Edits to a 67-residue minibinder against the Amycolatopsis immunity protein Imm1

Target sequence (Imm1, possibly a single domain of it): MIEAWYDGNASGATTVTTAADLDRVLDVVAAMDGPTLAELYTDGDPEKSWLEIGLHGERASLRYVGDDAPNGAHSKGGTFPLPEHGEVLYYFMNNPREYPHDAEIPADLARQAAHDFLTSGGQRPSGVNWTEQDGPL

Starting binder sequence: GNEELTPMQNDGLMMAFVDILKEEARELGYKGFKQVELEVKLRKARTLDEMLEIVEEARKEFEEANQ

Folding the sequences together gives this model.
């Protein structure tokens, strides 16, 4: 089970149990204006694992945190031209969240990764290339 | 003020505190900064006072490790 956060006006998470539940959440996120992020928490517990999924038209970005990525990992793209400057931005409840300039992958691939996260019980999706990150400096 | 933060308020404050502490750790040369551990603690905080306690504990670690 996943708890999904994405709606700044909601008083609580959306519980996601089935693939249909997840698609309803992702469809809402995709329909929002501009690049929009959802956070998906395994069993509603940030100490287990979570997946960030940002959707903007045909583009998406991911961040995974869990036991095999204790400092986090971002999706690594190769399909879209890289932005000339800076990171890509997605908004979580209207708050900006920065992703690496090379994070963007096709939205269809990101949505499949979210489904794999649900069906695996919160494991890092294997169908995505990842950059391991944010280690101690 | 409010005892409990809304999800939007928590997220905005968490990201701001993470950025501030990361820069402070960098300025002090602290090599042990672990962003995810901080994110988890801050996500679980219910009030601004709880967040400030977490931030102060992190600052003490930076300063003690570098003194």
């Amino acid at each position: 089970m996943i708890e999904a956060w994405y709606d700044g006006n909601a008083s609580g998470a959306t519980t996601v149990t089935t693939a249909a539940d997840l698609d309803r959440v992702l469809d809402v996120v995709a329909a929002m204006d501009g690049p929009t992020l959802a956070e998906l928490y395994t069993d509603g517990d940030p100490e287990k694992s979570w997946l960030e999924i940002g959707l903007h038209g045909e583009r998406a970005s991911l961040r995974y945190v869990g036991d095999d990525a204790p400092n986090g990992a971002h999706s690594k793209g190769g399909t879209f031209p890289l932005p000339e400057h800076g990171e890509v931005l997605y908004y979580f409840m209207n708050n900006p969240r920065e992703y690496p300039h090379d994070a963007e992958i096709p939205a269809d691939l990101a949505r499949q990764a979210a489904h794999d996260f649900l069906t695996s019980g919160g494991q890092r999706p294997s169908g995505v290339n990842w950059t391991e990150q944010d280690g101690p400096l | 003020g409010n005892e409990e933060l809304t999800p939007m308020q928590n997220d905005g404050l968490m990201m701001a505190f993470v950025d501030i502490l990361k820069e402070e750790a960098r300025e002090l040369g602290y090599k042990g900064f672990k962003q995810v551990e901080l994110e988890v603690k801050l996500r679980k905080a219910r009030t601004l006072d709880e967040m400030l306690e977490i931030v102060e504990e992190a600052r003490k670690e930076f300063e003690e490790a570098n003194q």

The site on the target combined strand residues, including Trp5, Glu39, Tyr41, Trp50, Arg63 and Arg97, with surrounding loops. On the binder's first helix, Pro7 and Met8 lay against target Met93, while Asp11 hydrogen-bonded to target Asn95 and formed a salt bridge with Arg97. On its second helix, Val36 and Val40 made nonpolar contacts, and Glu39, Arg43 and Lys44 paired with opposite charges on the target. Both chains had a Glu39. All structures and binding effects described here were computed, and none is an experimental finding.

Each mutant was built from, and compared with, the best design so far, called the current lead. Edits always refer to the binder.

The predicted binding call for Gly12→Gln/Met15→His/Tyr30→Ala was a loss. His15 kept the methionine's contact with target Arg97 and added hydrogen bonds to that residue and to target Glu39, while positions 12 and 30 remained peripheral. However, binder Pro7 lost target Met93, Met8 lost its backbone hydrogen bond to target Asn95, and Lys31 lost target Leu137. The new bonds apparently did not make up for these losses.

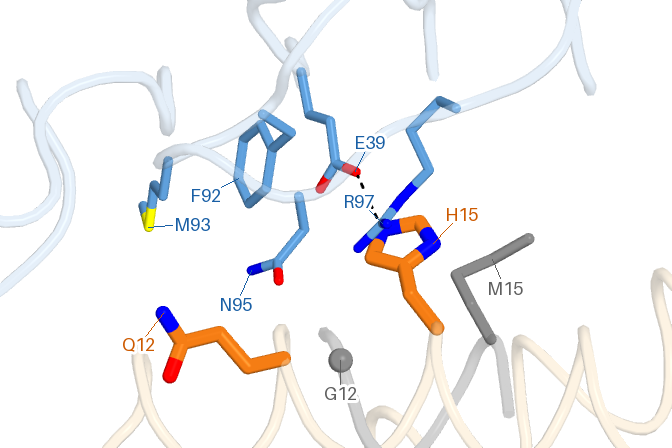
Met15→His and Gly12→Gln near target Glu39, Met93, Asn95 and Arg97, with old side chains in gray, new ones in orange and target residues in blue. Only one of the repeated predictions is pictured each time, with dashes for its possible hydrogen bonds; the text goes by what most predictions agree on, which may be fewer bonds.

The Ile20→Ala/Val36→Tyr change hurt predicted binding severely, and the mutant could not be placed reliably on the target. Binder Val36 had nestled against target Val65, Pro70 and Asn71, where a tyrosine ring may have been too large. Ile20 had made no lasting contact with the target, although shortening it could have weakened the binder's own fold.

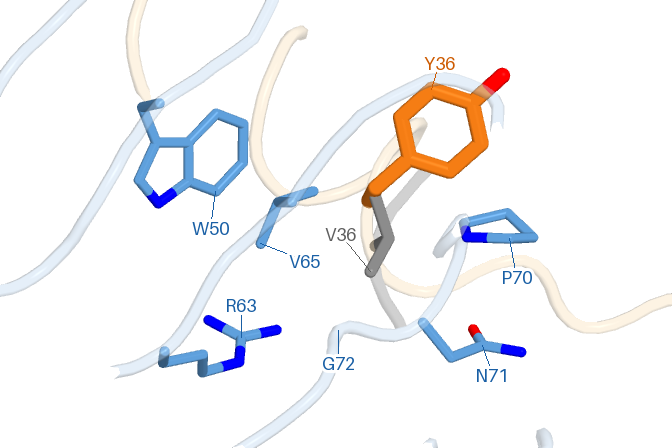
Val36→Tyr beside target Trp50, Val65, Pro70 and Asn71.

With Met8→Glu/Val36→Tyr in place, the target was predicted to be engaged far worse than by the current lead. Again no dependable binding mode emerged. Glutamate put a charge where binder Met8 had rested against target Gly8 and Met93. Tyr36 was common to this mutant and the previous one, making crowding near target Val65 a reasonable suspicion, though the edit was not isolated.

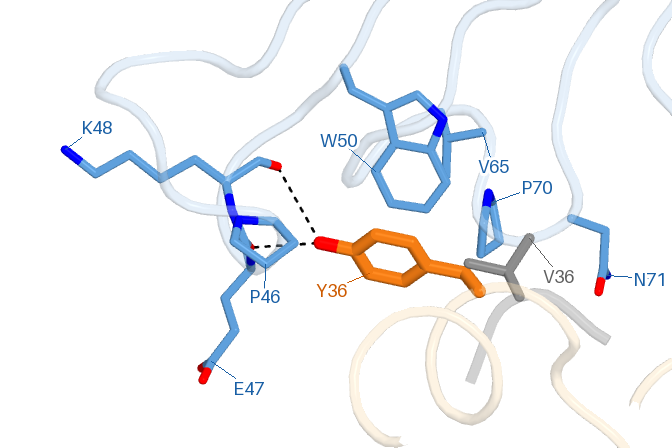
Val36→Tyr among target Trp50, Val65, Pro70 and Asn71.

For Glu4→Arg/Met8→Glu/Asp11→Tyr, the computed call was a loss. Binder position 4 stayed clear of the target. Glu8 still touched target Met93 but gave up the contact with Gly8 and the backbone hydrogen bond to Asn95. Tyr11 remained against target Phe92 and removed a close approach of like charges with target Glu39, but it forfeited the aspartate's hydrogen bond to Asn95 and salt bridge with Arg97. Dismantling this polar network was a likely cost.

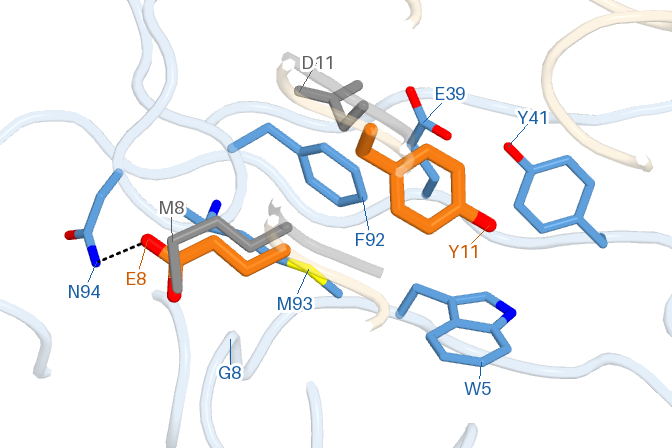
Asp11→Tyr and Met8→Glu near target Trp5, Glu39, Phe92 and Met93.

The single edit Met15→Gln helped predicted binding, and this mutant became the current lead. The methionine had leaned on target Arg97, whereas the glutamine only grazed it. Binder Asp11 gained close contact with target Asn95, and binder Arg43 lost some with target Tyr41. A neutral polar amide may suit the edge of this charged patch, but the contacts offered no clear explanation.

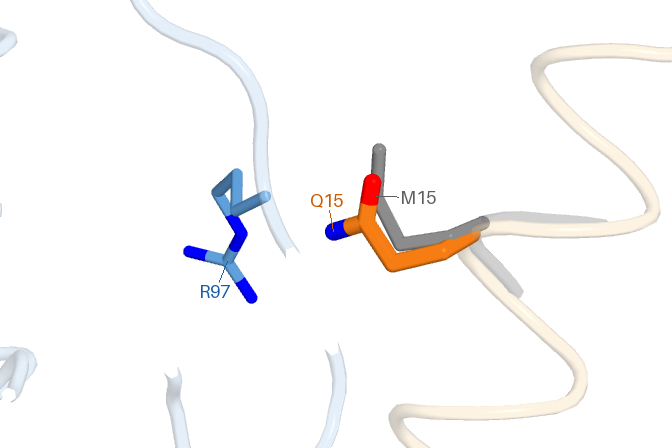
Met15→Gln next to target Arg97.

Carrying Ala25→Phe/Tyr30→Phe, the binder was modelled as engaging the target far worse than the current lead did. Position 25 had no persistent target contact before or after. Binder Tyr30, in the loop between the helices, had brushed target Pro136 and Leu137, and Phe30 brushed only Leu137. So small a difference did not account for the result, and an effect on the binder's own packing remained possible.

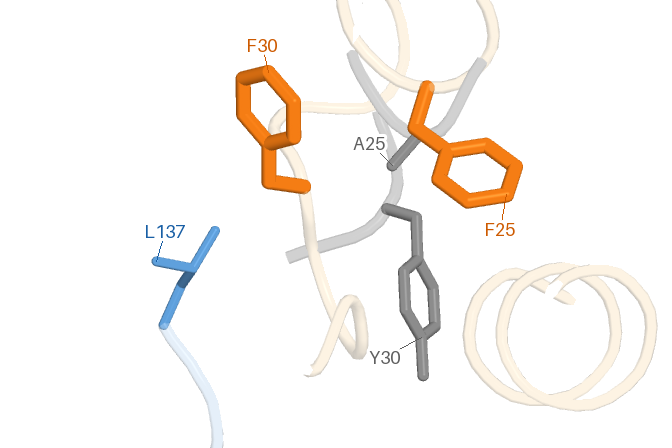
Tyr30→Phe and Ala25→Phe with target Leu137, the old binder superimposed on the new pose.

The predicted call for Lys22→Tyr/Arg43→Lys was a gain, and both edits were carried into the current lead. On the first helix, Tyr22 reached target Pro136, where the lysine had made no regular contact. On the second, Lys43 preserved the salt bridge with target Glu39 and the hydrogen bond to Tyr41, lay against Tyr41 and Trp50, and no longer brought a positive charge close to target Arg97. Added ring contact and reduced repulsion were both plausible contributors.

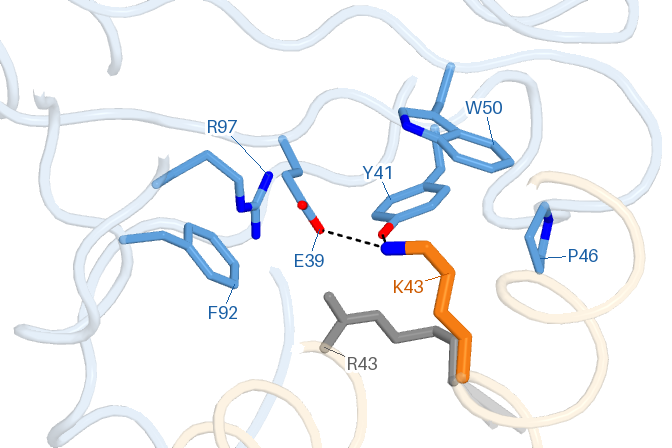
Arg43→Lys among target Glu39, Tyr41, Trp50 and Arg97.

The Met8→Arg/Ala16→Ile/Lys43→Arg change was strongly detrimental to predicted binding. Arg8 retained the methionine's contacts and added a hydrogen bond to the backbone of target Met93, while position 16 stayed off the interface. Arg43 matched the lysine's contacts but placed its charge near target Arg63 and Arg97. That fitted a preference for lysine between these arginines, although the other two edits could have shared in the loss.

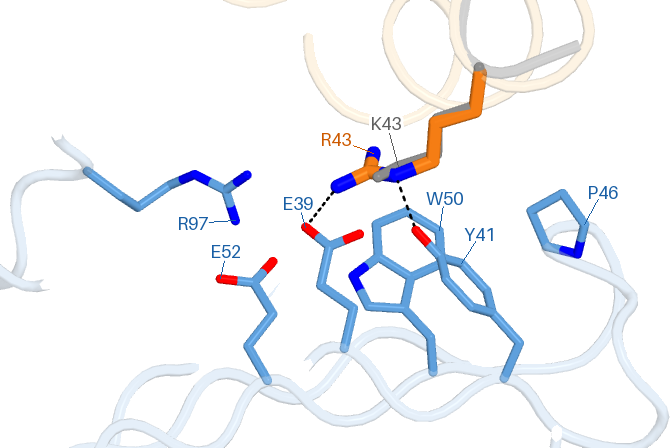
Lys43→Arg near target Glu39, Tyr41, Trp50, Glu52 and Arg97.

With Tyr22→Asp/Phe33→His/Glu39→Asp, modelled engagement was far poorer than for the current lead, and the position of the binder became uncertain. Binder Tyr22 and Phe33 had both touched target Pro136, and both were replaced by more polar residues. Binder Glu39 had lain along target Trp50 and formed a salt bridge with Arg63. Aspartate kept the charge but, being one carbon shorter, may have lacked the reach.

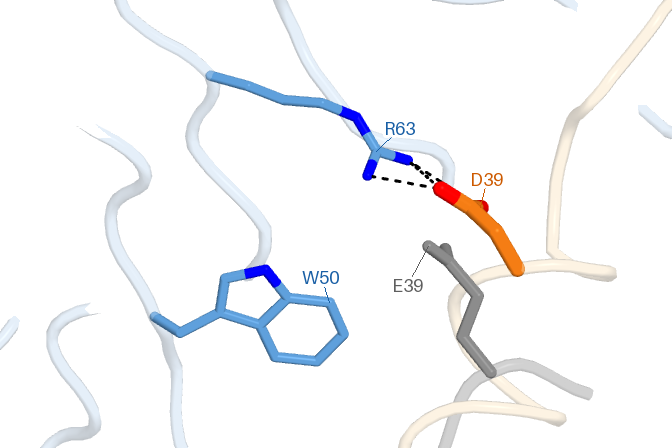
Binder Glu39→Asp beside target Trp50 and Arg63.

The computed call for Tyr22→Gly/Phe33→Ile/Glu39→Phe was a large loss, with no trustworthy model of the complex. Both binder rings that had met target Pro136 were removed, and glycine also tends to destabilize a helix. Phe39 offered a ring to target Trp50 but could not form the salt bridge with Arg63. Any of these edits could have been responsible.

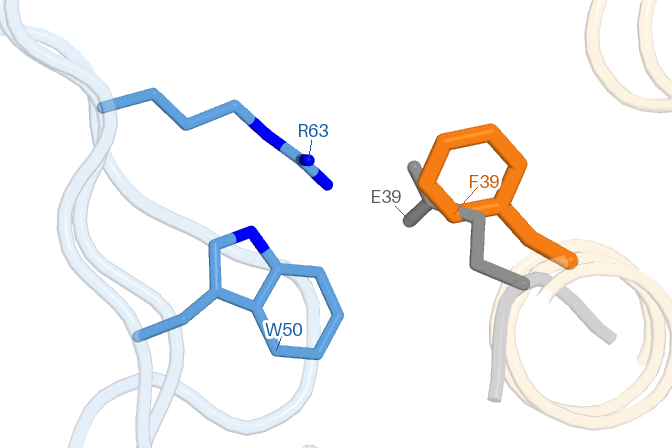
Binder Glu39→Phe near target Trp50 and Arg63, with the mutant overlaid on the earlier pose.

The Met8→Glu/Gln15→Ile/Glu39→Asp change greatly impaired predicted binding and left the docking unresolved. It introduced a charge against target Met93, replaced the polar amide beside target Arg97 with a branched hydrocarbon, and shortened the acid that paired with target Arg63. Glu8 and Asp39 had each appeared in unfavorable mutants before, always alongside other edits.

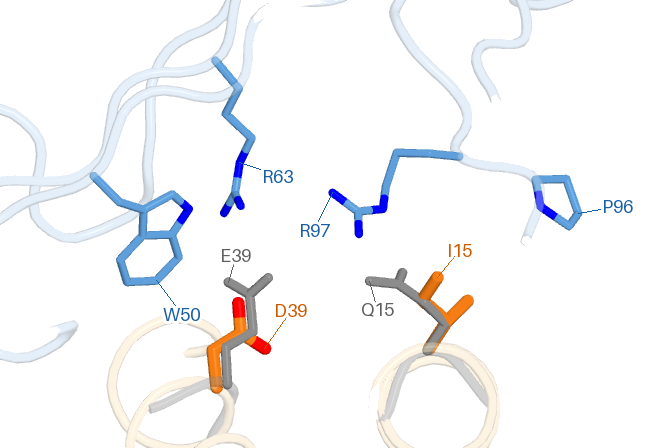
Binder Glu39→Asp and Gln15→Ile with target Trp50, Arg63 and Arg97, the mutant overlaid on the earlier pose.

With Pro7→Val/Gln35→Asp in place, the target was expected to be bound far less well than by the current lead, and no reliable arrangement was found. Binder Pro7 had fitted against target Trp5 and Met93, and Gln35 had hydrogen-bonded to target Gln133. Valine lacks the rigid ring that suits proline to the start of a helix, while the shorter, charged aspartate might not have maintained the hydrogen bond.

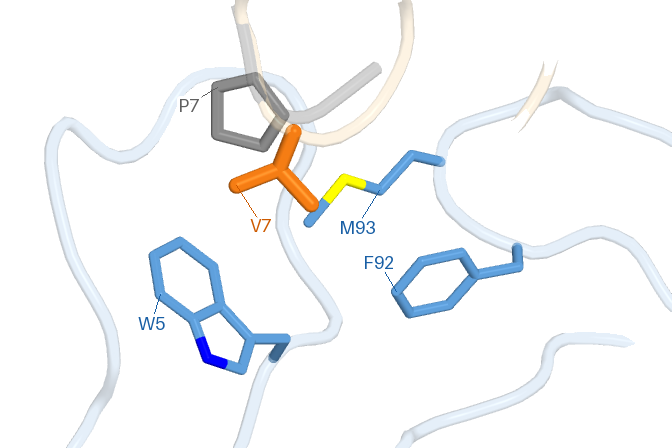
Pro7→Val near target Trp5, Phe92 and Met93, with the mutant overlaid on the earlier pose.

For Pro7→Gly/Lys43→Tyr, the predicted call was a heavy loss, and the binder had no well-defined placement. Glycine left no side chain to meet target Trp5 and Met93. Tyrosine removed the positive charge that had paired with target Glu39 and put a bulky ring beside target Tyr41 and Trp50. Contacts on both helices were probably disrupted together.

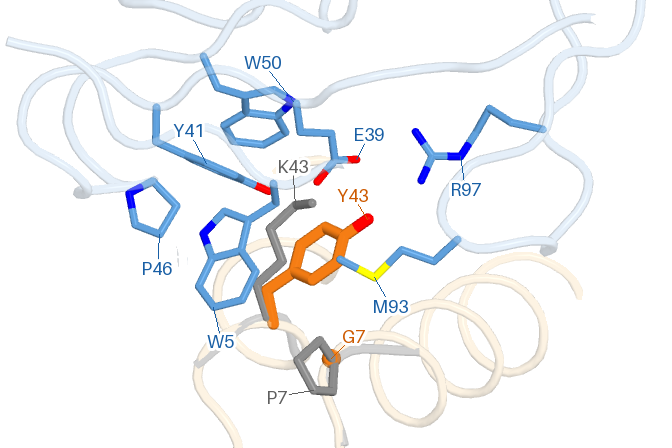
Lys43→Tyr and Pro7→Gly with target Trp5, Glu39, Tyr41, Trp50 and Met93, the mutant overlaid on the earlier pose.

The Gln15→Tyr/Glu39→Met change hurt computed binding badly. Tyr15 kept contact with target Arg97 and added a hydrogen bond to it. Met39 touched target Trp50 and Leu137 and avoided the glutamate's proximity to the like-charged target Glu52, and binder Gln35 gained contacts with target Pro136 and Leu137. The salt bridge with target Arg63 was gone, however, which suggested that it mattered more than these additions, though Tyr15 could not be cleared.

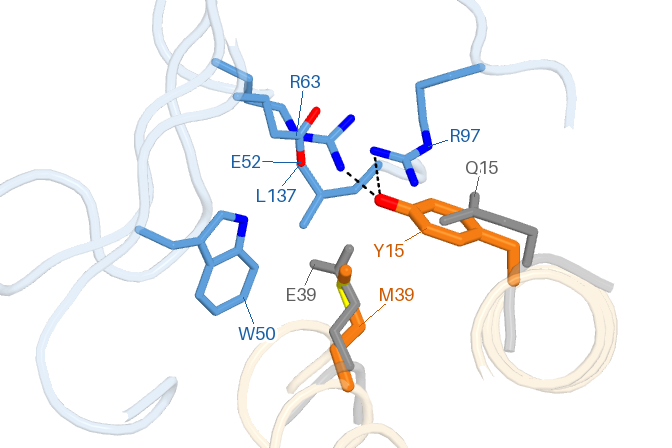
Gln15→Tyr and binder Glu39→Met near target Trp50, Glu52, Arg63, Arg97 and Leu137.

With Asn10→Arg alone, the target was predicted to be engaged about as well as by the current lead, which was retained. Neither side chain at this first-helix position contacted the target consistently, in keeping with the neutral result. The only addition was a contact between binder Lys44 and target Glu47.

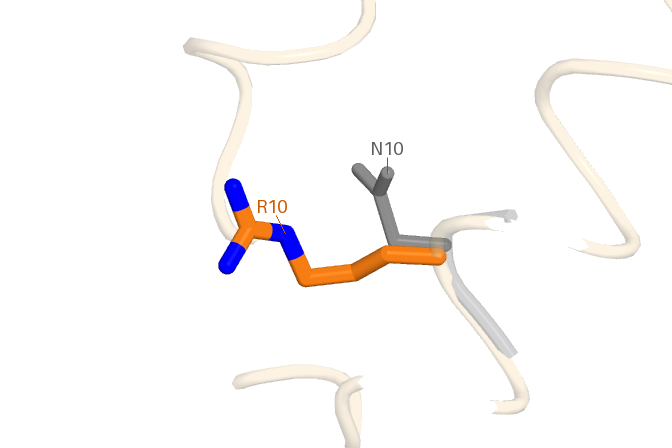
Asn10→Arg, with no target residue near enough to be drawn.

The predicted call for Asn10→Arg/Ala16→Ile/Lys34→Ser was a gain, and all three edits entered the current lead. None of the original residues had made sustained target contact. Arg10 now skimmed target Trp5, Ser34 skimmed target Pro136, and Ile16 stayed away from the interface. Elsewhere, binder Phe33 formed a backbone-to-backbone hydrogen bond with target Leu137, Val40 gained target Glu47, and Lys43 gained target Pro46. Since Arg10 alone had been neutral, the benefit presumably required Ile16, Ser34 or both, perhaps through better seating of the connecting loop and second helix.

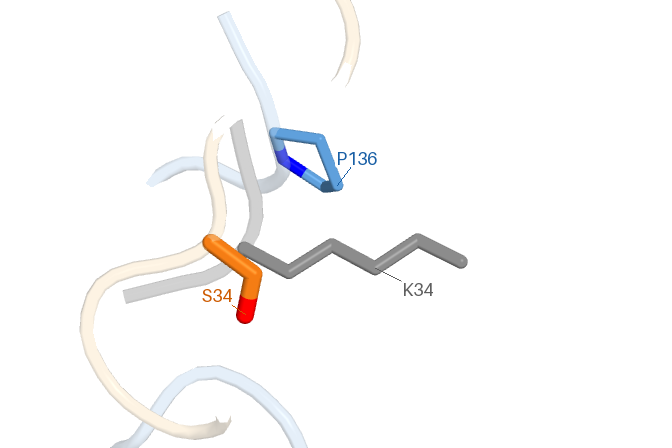
Lys34→Ser beside target Pro136.

The Lys43→Gly change sharply reduced predicted binding and left no credible docked structure. The lysine had supplied a salt bridge with target Glu39, a hydrogen bond to Tyr41, and nonpolar contact with Tyr41, Pro46 and Trp50. Glycine could offer none of these and may also have loosened the helix. As a single edit, it pointed directly to the importance of binder position 43.

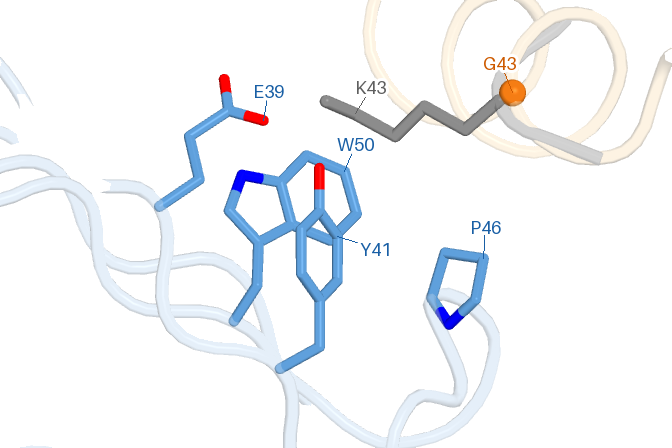
Lys43→Gly with target Glu39, Tyr41, Pro46 and Trp50, the mutant overlaid on the earlier pose.

With Val40→Asn in place, computed engagement fell far below that of the current lead. Binder Val40 had sat against target Pro46, Glu47 and Trp50. Asparagine kept the first two contacts and hydrogen-bonded to the Glu47 backbone, but it lost Trp50. Nonpolar cover of the tryptophan ring appeared to be worth more than the added hydrogen bond.

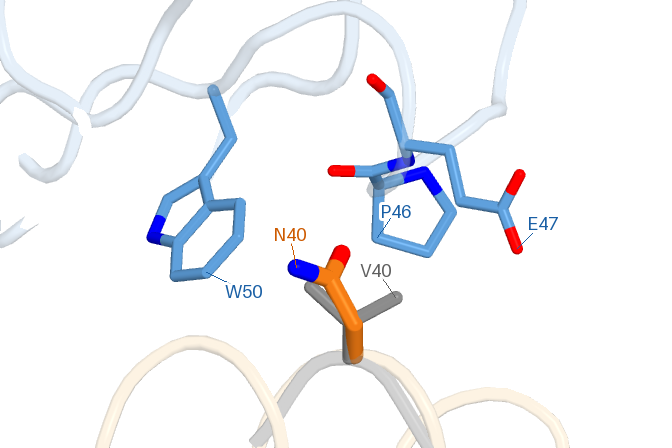
Val40→Asn beside target Pro46, Glu47 and Trp50.

The modelled call for Gln15→Asp/Val36→Leu/Val40→Phe was a large loss, and the binding mode could not be established. Asp15 introduced an acid where the glutamine had lightly touched target Arg97. The other edits enlarged both binder valines, one facing target Val65 and Asn71 and the other facing target Pro46, Glu47 and Trp50. Both positions stayed hydrophobic, so excess bulk was a plausible cause, though not an isolated one.

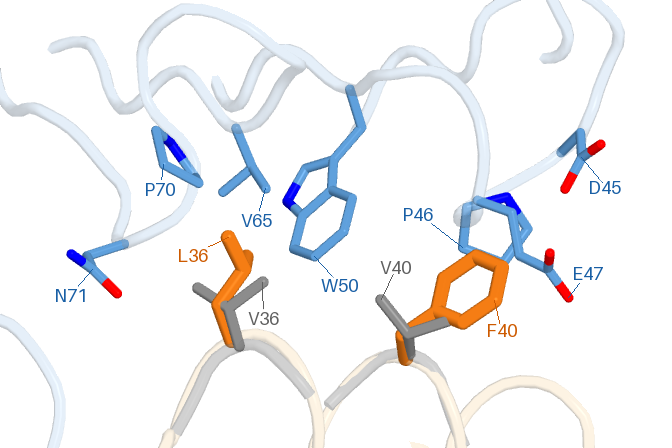
Val40→Phe and Val36→Leu near target Pro46, Trp50, Val65 and Asn71, with the mutant overlaid on the earlier pose.

The best design overall carried Asn10→Arg/Met15→Gln/Ala16→Ile/Lys22→Tyr/Lys34→Ser/Arg43→Lys. It was predicted to bind far better than the starting design, and its interface was modelled with confidence.

Final binder sequence: GNEELTPMQRDGLMQIFVDILYEEARELGYKGFSQVELEVKLKKARTLDEMLEIVEEARKEFEEANQ

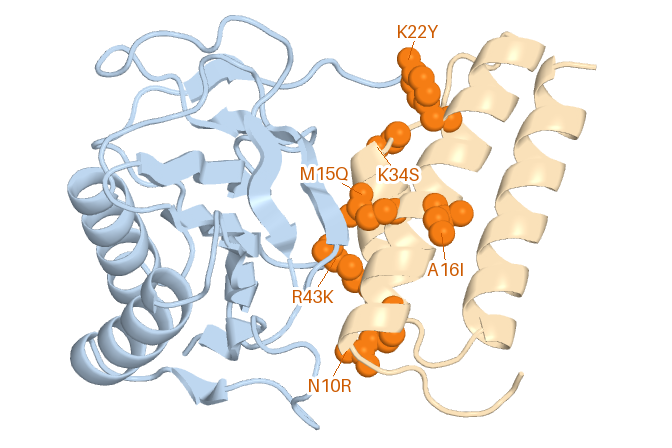
The whole final complex, with the target in pale blue, the binder in pale orange and side chains that differ from the start as orange spheres.

Against this target, the predictions favored a second helix that combined compact nonpolar residues with well-placed charges. The clearest evidence, from single edits, was for a long cationic side chain at binder position 43, pairing with target Glu39 and Tyr41, and a nonpolar one at position 40, covering target Trp50. Mutants with several edits further supported lysine over arginine at 43, a small valine at 36 against target Val65, and a full-length glutamate at 39 reaching target Arg63.

On the first helix, the predictions favored keeping Pro7 against target Trp5 and Met93, Met8 against Met93, and Asp11 bonded to target Asn95 and Arg97, with glutamine preferred to methionine at 15. Binder Tyr22, Lys31 and Phe33 met target Leu137 in the final model, and Lys44 paired with target Glu47. The computed results argued against enlarging the valines, making position 40 polar, shortening or neutralizing binder Glu39, stripping the side chain from position 43, or adding hydrogen bonds at the expense of these existing contacts.